Reading mutations in a minibinder for a tetratricopeptide repeat protein

The binder covers a largely helical surface of a tetratricopeptide repeat protein from Actinomycetes, where nonpolar side chains mix with histidines and charged groups. It is an 88-residue chain with two helices and a long loop for a tail. A structure prediction model supplies every structure and binding outcome here; none is measured.

Target: MNALAEHHPHDPVAWPAYRMILPHALTLLDHAPPDTDTTRTSRLLNDLGHYLKGQGDLGTAIAYYARATDSHHRLSGPDHPDTLSLRSNLAGAYESAGDLGRAIPLFEATLADAERVLGSDHPTTRTIRSNLDKARST

Starting binder: SEEVMRQLKKLIKIIKEGLKEYLALKKKAKKLPPSERKKLKKILKEITPLINIVVDLLYDMTDIARDDRGGRRGDDDDDDRSFRNYNN

A model of the two together, with the target as the first chain:
């Protein structure tokens, strides 16, 4: 939960750095087996996924969010707040690609888990609910 | 930082070359004999630290850009404690 604007991959100020590293990050991640991923790798995948989504490369963004989710699931479990946030990000990427058939069920499953584990008032749960409501009105 | 970029490229090349046999064996499959599975484990044990160094370098390059803008916490805990849940 963060009340202040932070620099992140959607911020145009950060784009030169991401543009510079992207070819190398793609090469590394294409070769690094997913079972070597750490939580830092999952964070890199997540941040690159947001950058790529902002650039319109939804296919690679989806692949990176999915890998980040799978890796964090193995490392921290399916109910960890970070795993739930990654699942929501993956669903958001499906929505941006126009694949509501995948996005909405994933948002719904993730919201149900977040409500069960974190509670209805948890900031993560509220964000997931807001994202689901938006996806349903699209 | 052209030197950091040169180091990054060199490490990635080493990782790619070190993983050629691993990737070839992994594609052949699920049904590897025990000696081949042992070889896969040995390759990963040797290469994983290099992968982690490159992941850290990639983060440092993005963090430097963020710090130049004056909006990043400099010496605090890792940000991996809580992933950002971006709105669509």
């Amino acid at each position: 939960m963060n009340a202040l604007a932070e620099h992140h991959p959607h911020d145009p100020v950060a784009w030169p750095a991401y543009r510079m590293i992207l070819p190398h990050a793609l090469t590394l991640l294409d070769h690094a087996p997913p079972d070597t991923d750490t939580t830092r790798t999952s964070r890199l995948l997540n941040d690159l996924g947001h950058y790529l989504k902002g650039q319109g490369d939804l296919g690679t963004a989806i692949a990176y969010y999915a890998r980040a989710t799978d890796s964090h699931h193995r490392l921290s479990g399916p109910d960890h707040p970070d795993t739930l946030s990654l699942r929501s990000n993956l669903a958001g990427a499906y929505e941006s690609a126009g694949d509501l058939g995948r996005a909405i069920p994933l948002f719904e499953a993730t919201l149900a888990d977040a409500e069960r584990v974190l509670g209805s008032d948890h900031p993560t749960t509220r964000t997931i609910r807001s994202n689901l409501d938006k996806a349903r009105s699209t | 930082s052209e030197e950091v970029m040169r180091q990054l490229k060199k490490l990635i090349k080493i990782i790619k070359e070190g993983l050629k046999e691993y990737l070839a064996l992994k594609k052949k499959a699920k049904k590897l004999p025990p000696s081949e599975r042992k070889k896969l484990k040995k390759i990963l044990k040797e290469i994983t630290p290099l992968i982690n160094i490159v992941v850290d370098l990639l983060y440092d390059m993005t963090d430097i850009a963020r710090d130049d803008r004056g909006g990043r916490r400099g010496d605090d805990d890792d940000d991996d404690r809580s992933f950002r849940n971006y709105n669509n």

Mutations always refer to the binder.

1. What does L58M/R66I, in helix 2, do to the starting design? Predicted affinity is higher. Met58 keeps the target's Ile21 and Ala25 and trades its Leu44 for His24. Ile66 gives up arginine's hydrogen bond to target Tyr18 and salt bridge to Asp47, settling against His7, Ala14 and Ala17. Nonpolar packing may suit this patch, but the binder also shifts, bringing its Tyr22 into a hydrogen bond with target Asp35, so the cause is uncertain. Both mutations carry forward.

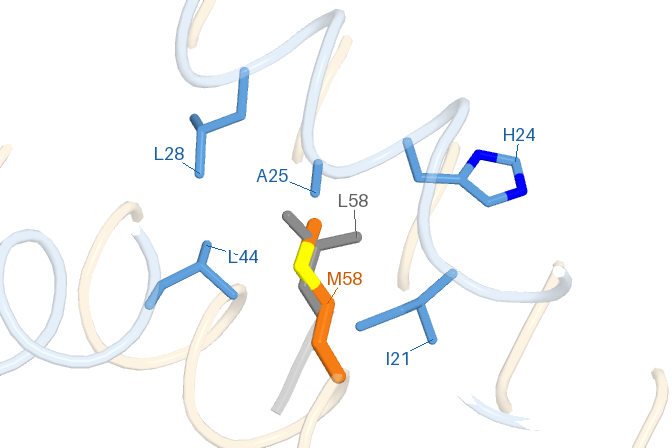
L58M by target Ile21, His24, Ala25, Leu28 and Leu44, with the old side chain gray, the new orange and target residues blue. In every panel, a dashed line is a polar contact in that particular model; the text counts only contacts that most of the models share.

2. How does adding A29G/T62I compare with the best design so far? The result is more likely to bind, by the model. Loop position 29 has no lasting contact either way. In helix 2, Ile62 keeps threonine's contacts with target Ala17 and Ile21 and adds Tyr18. Replacing a hydroxyl with hydrocarbon plausibly suits these neighbours, though the glycine may contribute. Both stay, and this becomes the best design so far.

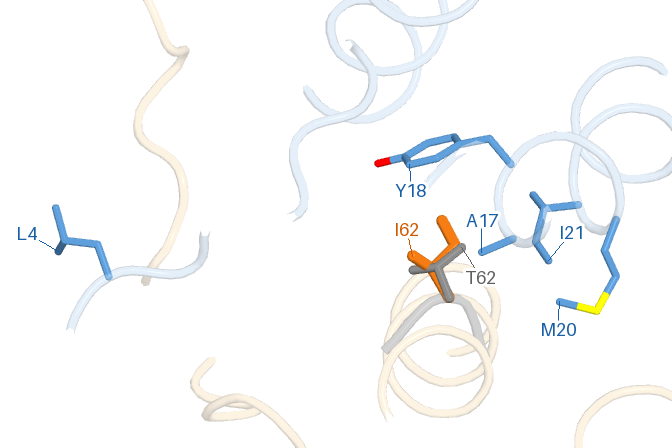
T62I among target Ala17, Tyr18, Met20 and Ile21.

3. What follows from reversing two tail charges with R72E/D78R? Predicted affinity is about the same. Glu72 only grazes target His7, and position 78 stays free, so neither charge seems to have a firm partner. The pair is dropped.

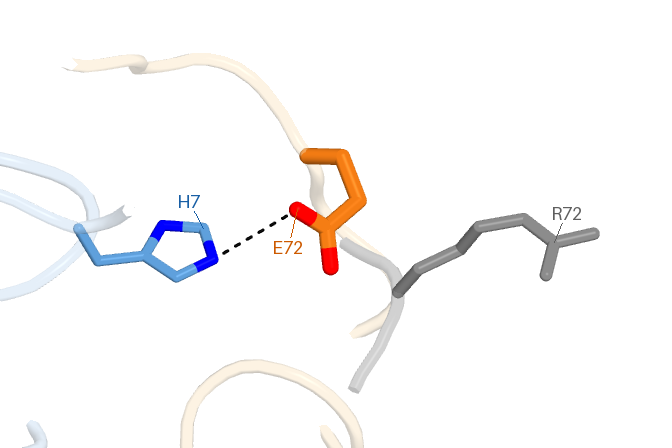
R72E near target His7, with the old binder overlaid on the new pose.

4. How does I12L/S82F fare? By the model, it is about as likely to bind, and is not kept. In helix 1, Leu12 holds on to target His24 and exchanges Thr27 for Leu28, suggesting that either isomer fits. In the tail, Phe82 brushes target Asp82 as lightly as serine did.

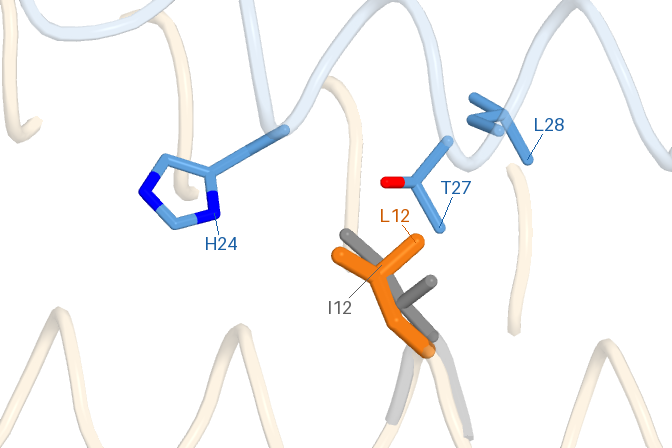
I12L beside target His24, Thr27 and Leu28.

5. And the tail pair D76R/S82F? Predicted affinity holds level. Neither new side chain finds a steady partner. The binder shifts and its Tyr86 leaves target His8 and His50, hinting that those contacts are dispensable. Neither mutation is retained.

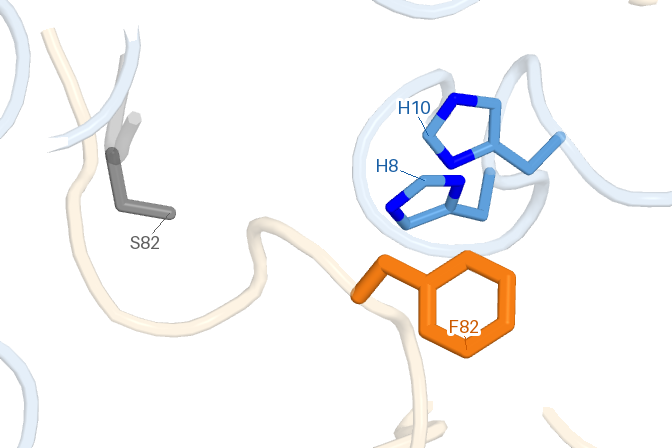
S82F with target His8 and His10, the old binder overlaid on the new pose.

6. What happens with G74D/D80G? The modelled chance of binding hardly moves. Both tail positions lack stable target contacts before and after, which probably explains why relocating a charge and a glycine matters little. The best design so far stands.

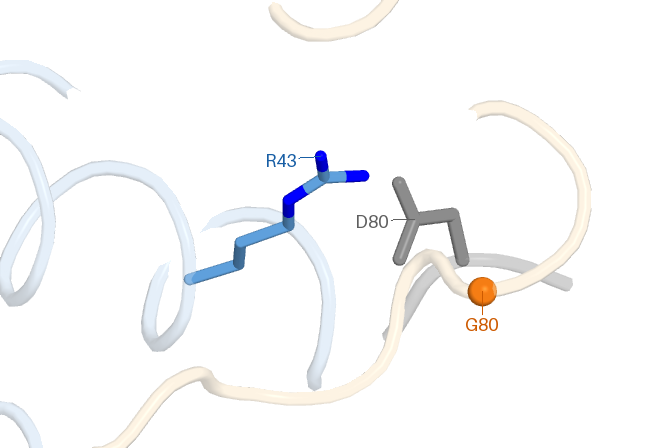
D80G shown with target Arg43.

7. What does M5I/L44K bring to the two helices? There is no clear change in predicted affinity, and it is set aside. Met5 lay against target Met20 and His24, whereas the shorter isoleucine only skims His24. Binder Lys44 replaces packing on target Thr36 with a hydrogen bond to the backbone of Asp35. Either the effects cancel or both are small.

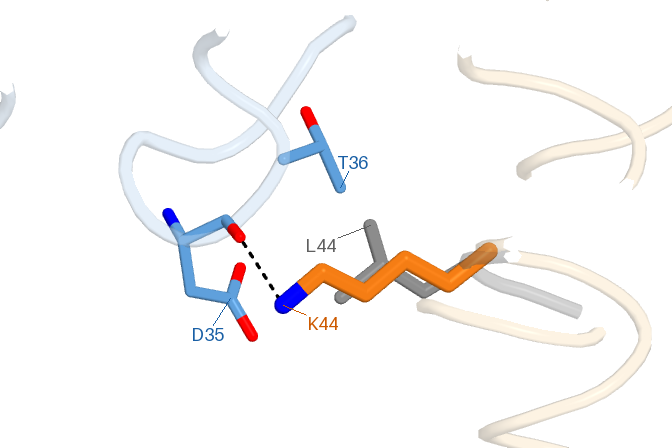
L44K next to target Asp35 and Thr36.

8. How does the model judge R81Y/F83Q, in the tail? Binding is about as likely as before. Phe83 nestled among target Ser42, Arg43, Asn46, His72, Asp82 and Leu86; glutamine keeps none of them. Tyr81 loses arginine's faint touch on target Arg43, and the pose shifts. The contacts suggest a penalty that never appears, so this pocket may contribute little. The pair is left out.

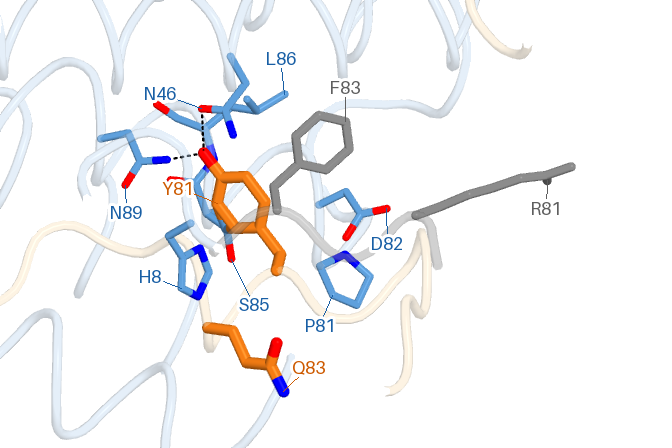
R81Y/F83Q with target Asn46, Asp82, Ser85 and Leu86, the old binder overlaid on the new pose.

9. What about N85Q/N87K, at the tail's tip? Predicted affinity stays much the same. The longer Gln85 reaches target Ser85 as well as Thr127, while Lys87, like asparagine, just brushes Thr127 and Asn131. Binder Tyr86 gains a backbone hydrogen bond to target Asn89, but extra tail contacts apparently add little. Neither mutation goes forward.

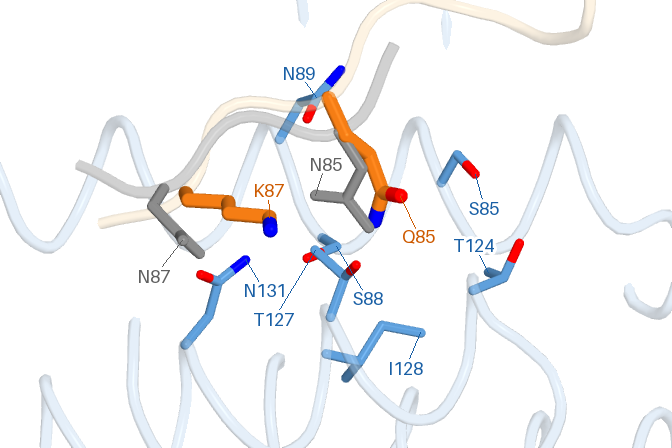
N85Q/N87K near target Ser85, Asn89, Thr127 and Asn131.

10. Where does Y22K/D56N, one mutation in each helix, leave the design? It is far less likely to bind, by the model, and is rejected. Tyr22 spread over target Pro33, Asp35 and Thr36 and hydrogen-bonded to Asp35. Lysine keeps Pro33 and forms a salt bridge with Asp35, but offers no broad ring. Asn56 reduces a salt bridge with target Arg40 to a hydrogen bond. Either loss could be responsible.

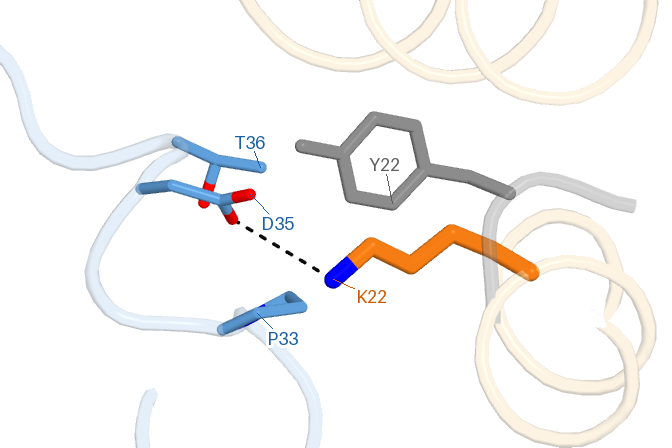
Y22K beside target Pro33, Asp35 and Thr36.

11. What is the effect of Y59A/I62M in helix 2? Predicted affinity is lower. Tyr59 packed against target Arg43, Leu44 and Asp47, hydrogen-bonding to the backbone of the first two and to Asp47; alanine merely grazes Arg40. Met62 keeps target Tyr18 and Ile21 but swaps Ala17 for Leu44. The missing tyrosine is the likelier cause, though it is not tested alone. Both mutations are discarded.

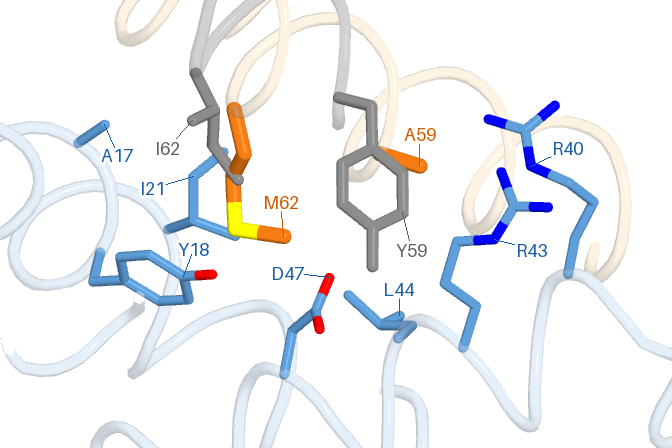
Y59A/I62M among target Ala17, Tyr18, Ile21, Arg43, Leu44 and Asp47.

12. How does Y22R/I62F turn out? Predicted affinity is much lower, so it is not kept. Arg22 holds none of tyrosine's contacts. Phe62 leaves target Ala17, Tyr18 and Ile21 for His8, and the binder shifts, losing helix 1 contacts with target His24, His31 and Ala32. The ring may be too bulky for the isoleucine's site, although losing Tyr22 could also explain the fall.

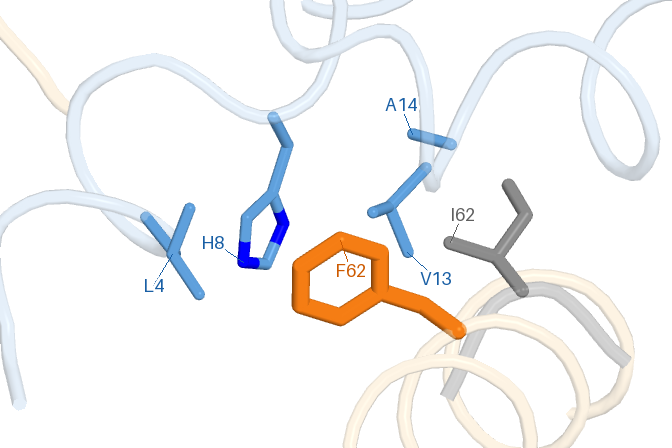
I62F with target Leu4, His8, Val13 and Ala14, the old binder overlaid on the new pose.

13. What comes of M5L/K9L, early in helix 1? The model finds binding about equally likely. Both leucines rest on target His24, as their predecessors did, while position 5 loses Met20. Lysine's hydrocarbon stem may already supply what leucine offers. The best design so far is unchanged.

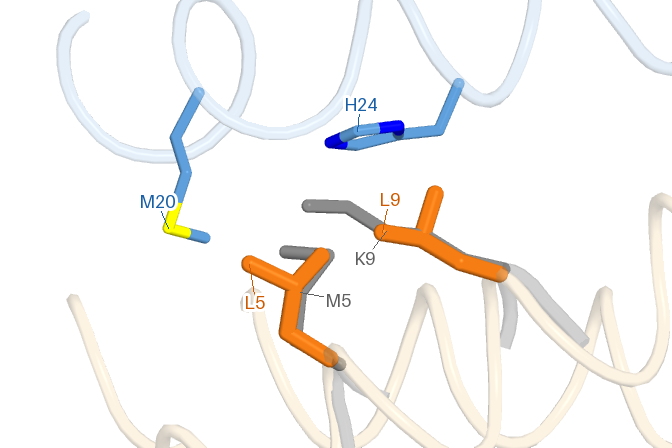
M5L/K9L by target Met20 and His24.

14. What does E46K/F83Y do? Predicted affinity is essentially unchanged, and the pair is dropped. Position 46, in helix 2, has no steady contact with either charge. Tyr83 abandons phenylalanine's pocket for target His8, again suggesting that filling the pocket is optional.

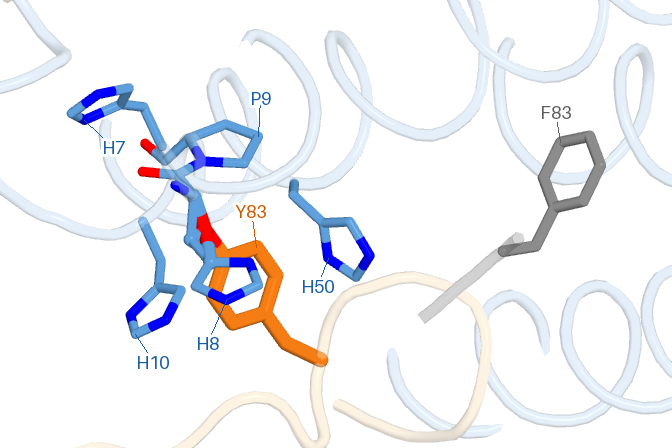
F83Y with target His7, His8, Pro9 and His10, the old binder overlaid on the new pose.

15. How does R69N/D80G compare? It is neither more nor less likely to bind, by the model. At the end of helix 2, Arg69 only skimmed target Val13 and Pro16, and asparagine still skims Pro16. Gly80 stays free. Little seems to be at stake, and neither is adopted.

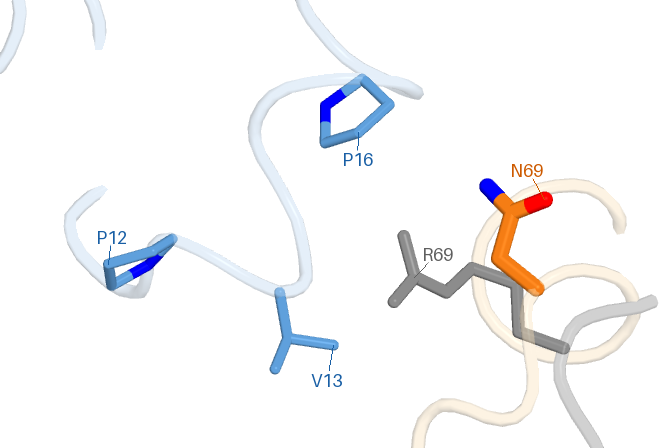
R69N near target Pro12, Val13 and Pro16.

16. What does the model make of T48E/F83P? Predicted affinity remains similar. In helix 2, Glu48 turns a light touch on target Thr38 into packing. Pro83 keeps target Asn46, His72, Asp82 and Leu86 but loses Ser42 and Arg43, further evidence that an aromatic ring is unnecessary here. The pair is not carried forward.

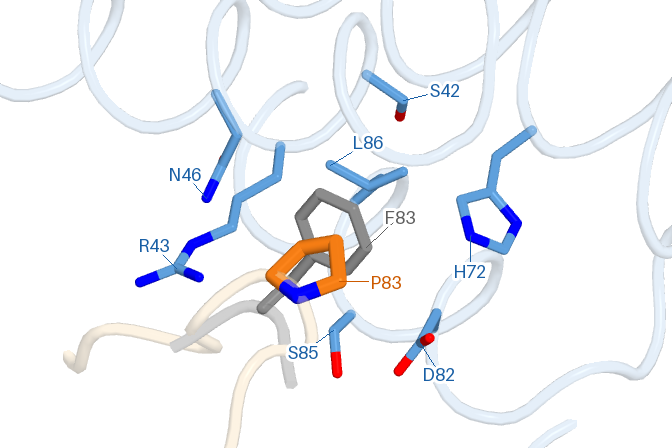
F83P among target Ser42, Arg43, Asn46, His72, Asp82 and Leu86.

17. What results from L8F/V55Y, one mutation in each helix? By the model, the design is much less likely to bind, and is rejected. Phe8 meets target His24 as leucine did. Tyr55 keeps valine's contacts with target Arg40 and Leu44 and adds Leu28 and Thr41. Elsewhere, binder Met5 loses target His24, and Tyr22 and Asn52 lose packing on target Asp35 and Thr38. Either ring may be propping the surfaces apart.

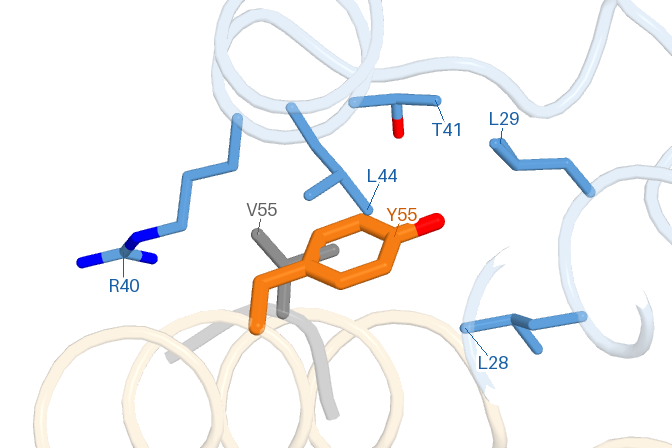
V55Y among target Leu28, Arg40, Thr41 and Leu44.

The best design overall is design 2, carrying A29G/L58M/T62I/R66I. Its predicted affinity is higher than the starting binder's, and its interface is modelled with confidence.

Final binder: SEEVMRQLKKLIKIIKEGLKEYLALKKKGKKLPPSERKKLKKILKEITPLINIVVDLMYDMIDIAIDDRGGRRGDDDDDDRSFRNYNN

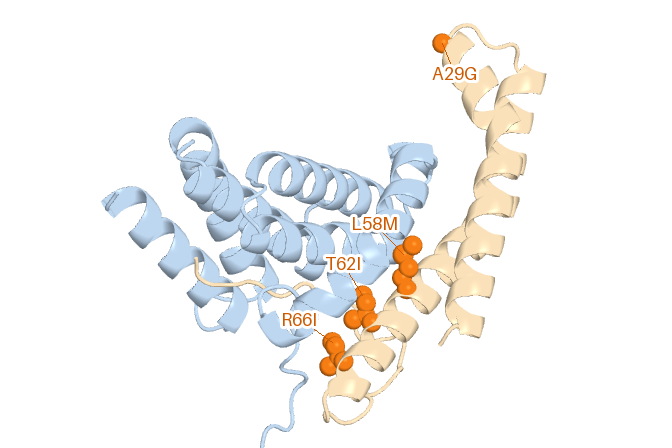
The final complex, with the target pale blue, the binder pale orange and side chains that differ from the start as orange spheres.

For this target, the predictions favor an interface carried by the two helices. Binder Met58, Ile62 and Ile66 lay medium-sized nonpolar side chains along the target surface around Ala14, Ala17, Tyr18, Ile21 and Ala25, while helix 1 covers target His24 and Leu28. They also favor keeping binder Tyr22 at target Pro33 and Asp35, Tyr59 at target Arg43 and Asp47, and the acidic Asp56 opposite target Arg40. Each tyrosine combines packing with hydrogen bonding. All mutations were tested in pairs, so these individual roles remain inferences.

The predictions argue against replacing Tyr22 with a basic residue, trimming Tyr59 to alanine, or placing aromatic rings where binder Leu8, Val55 and Ile62 sit. Changes to the tail, even at the snugly packed Phe83, leave predicted affinity about where it was.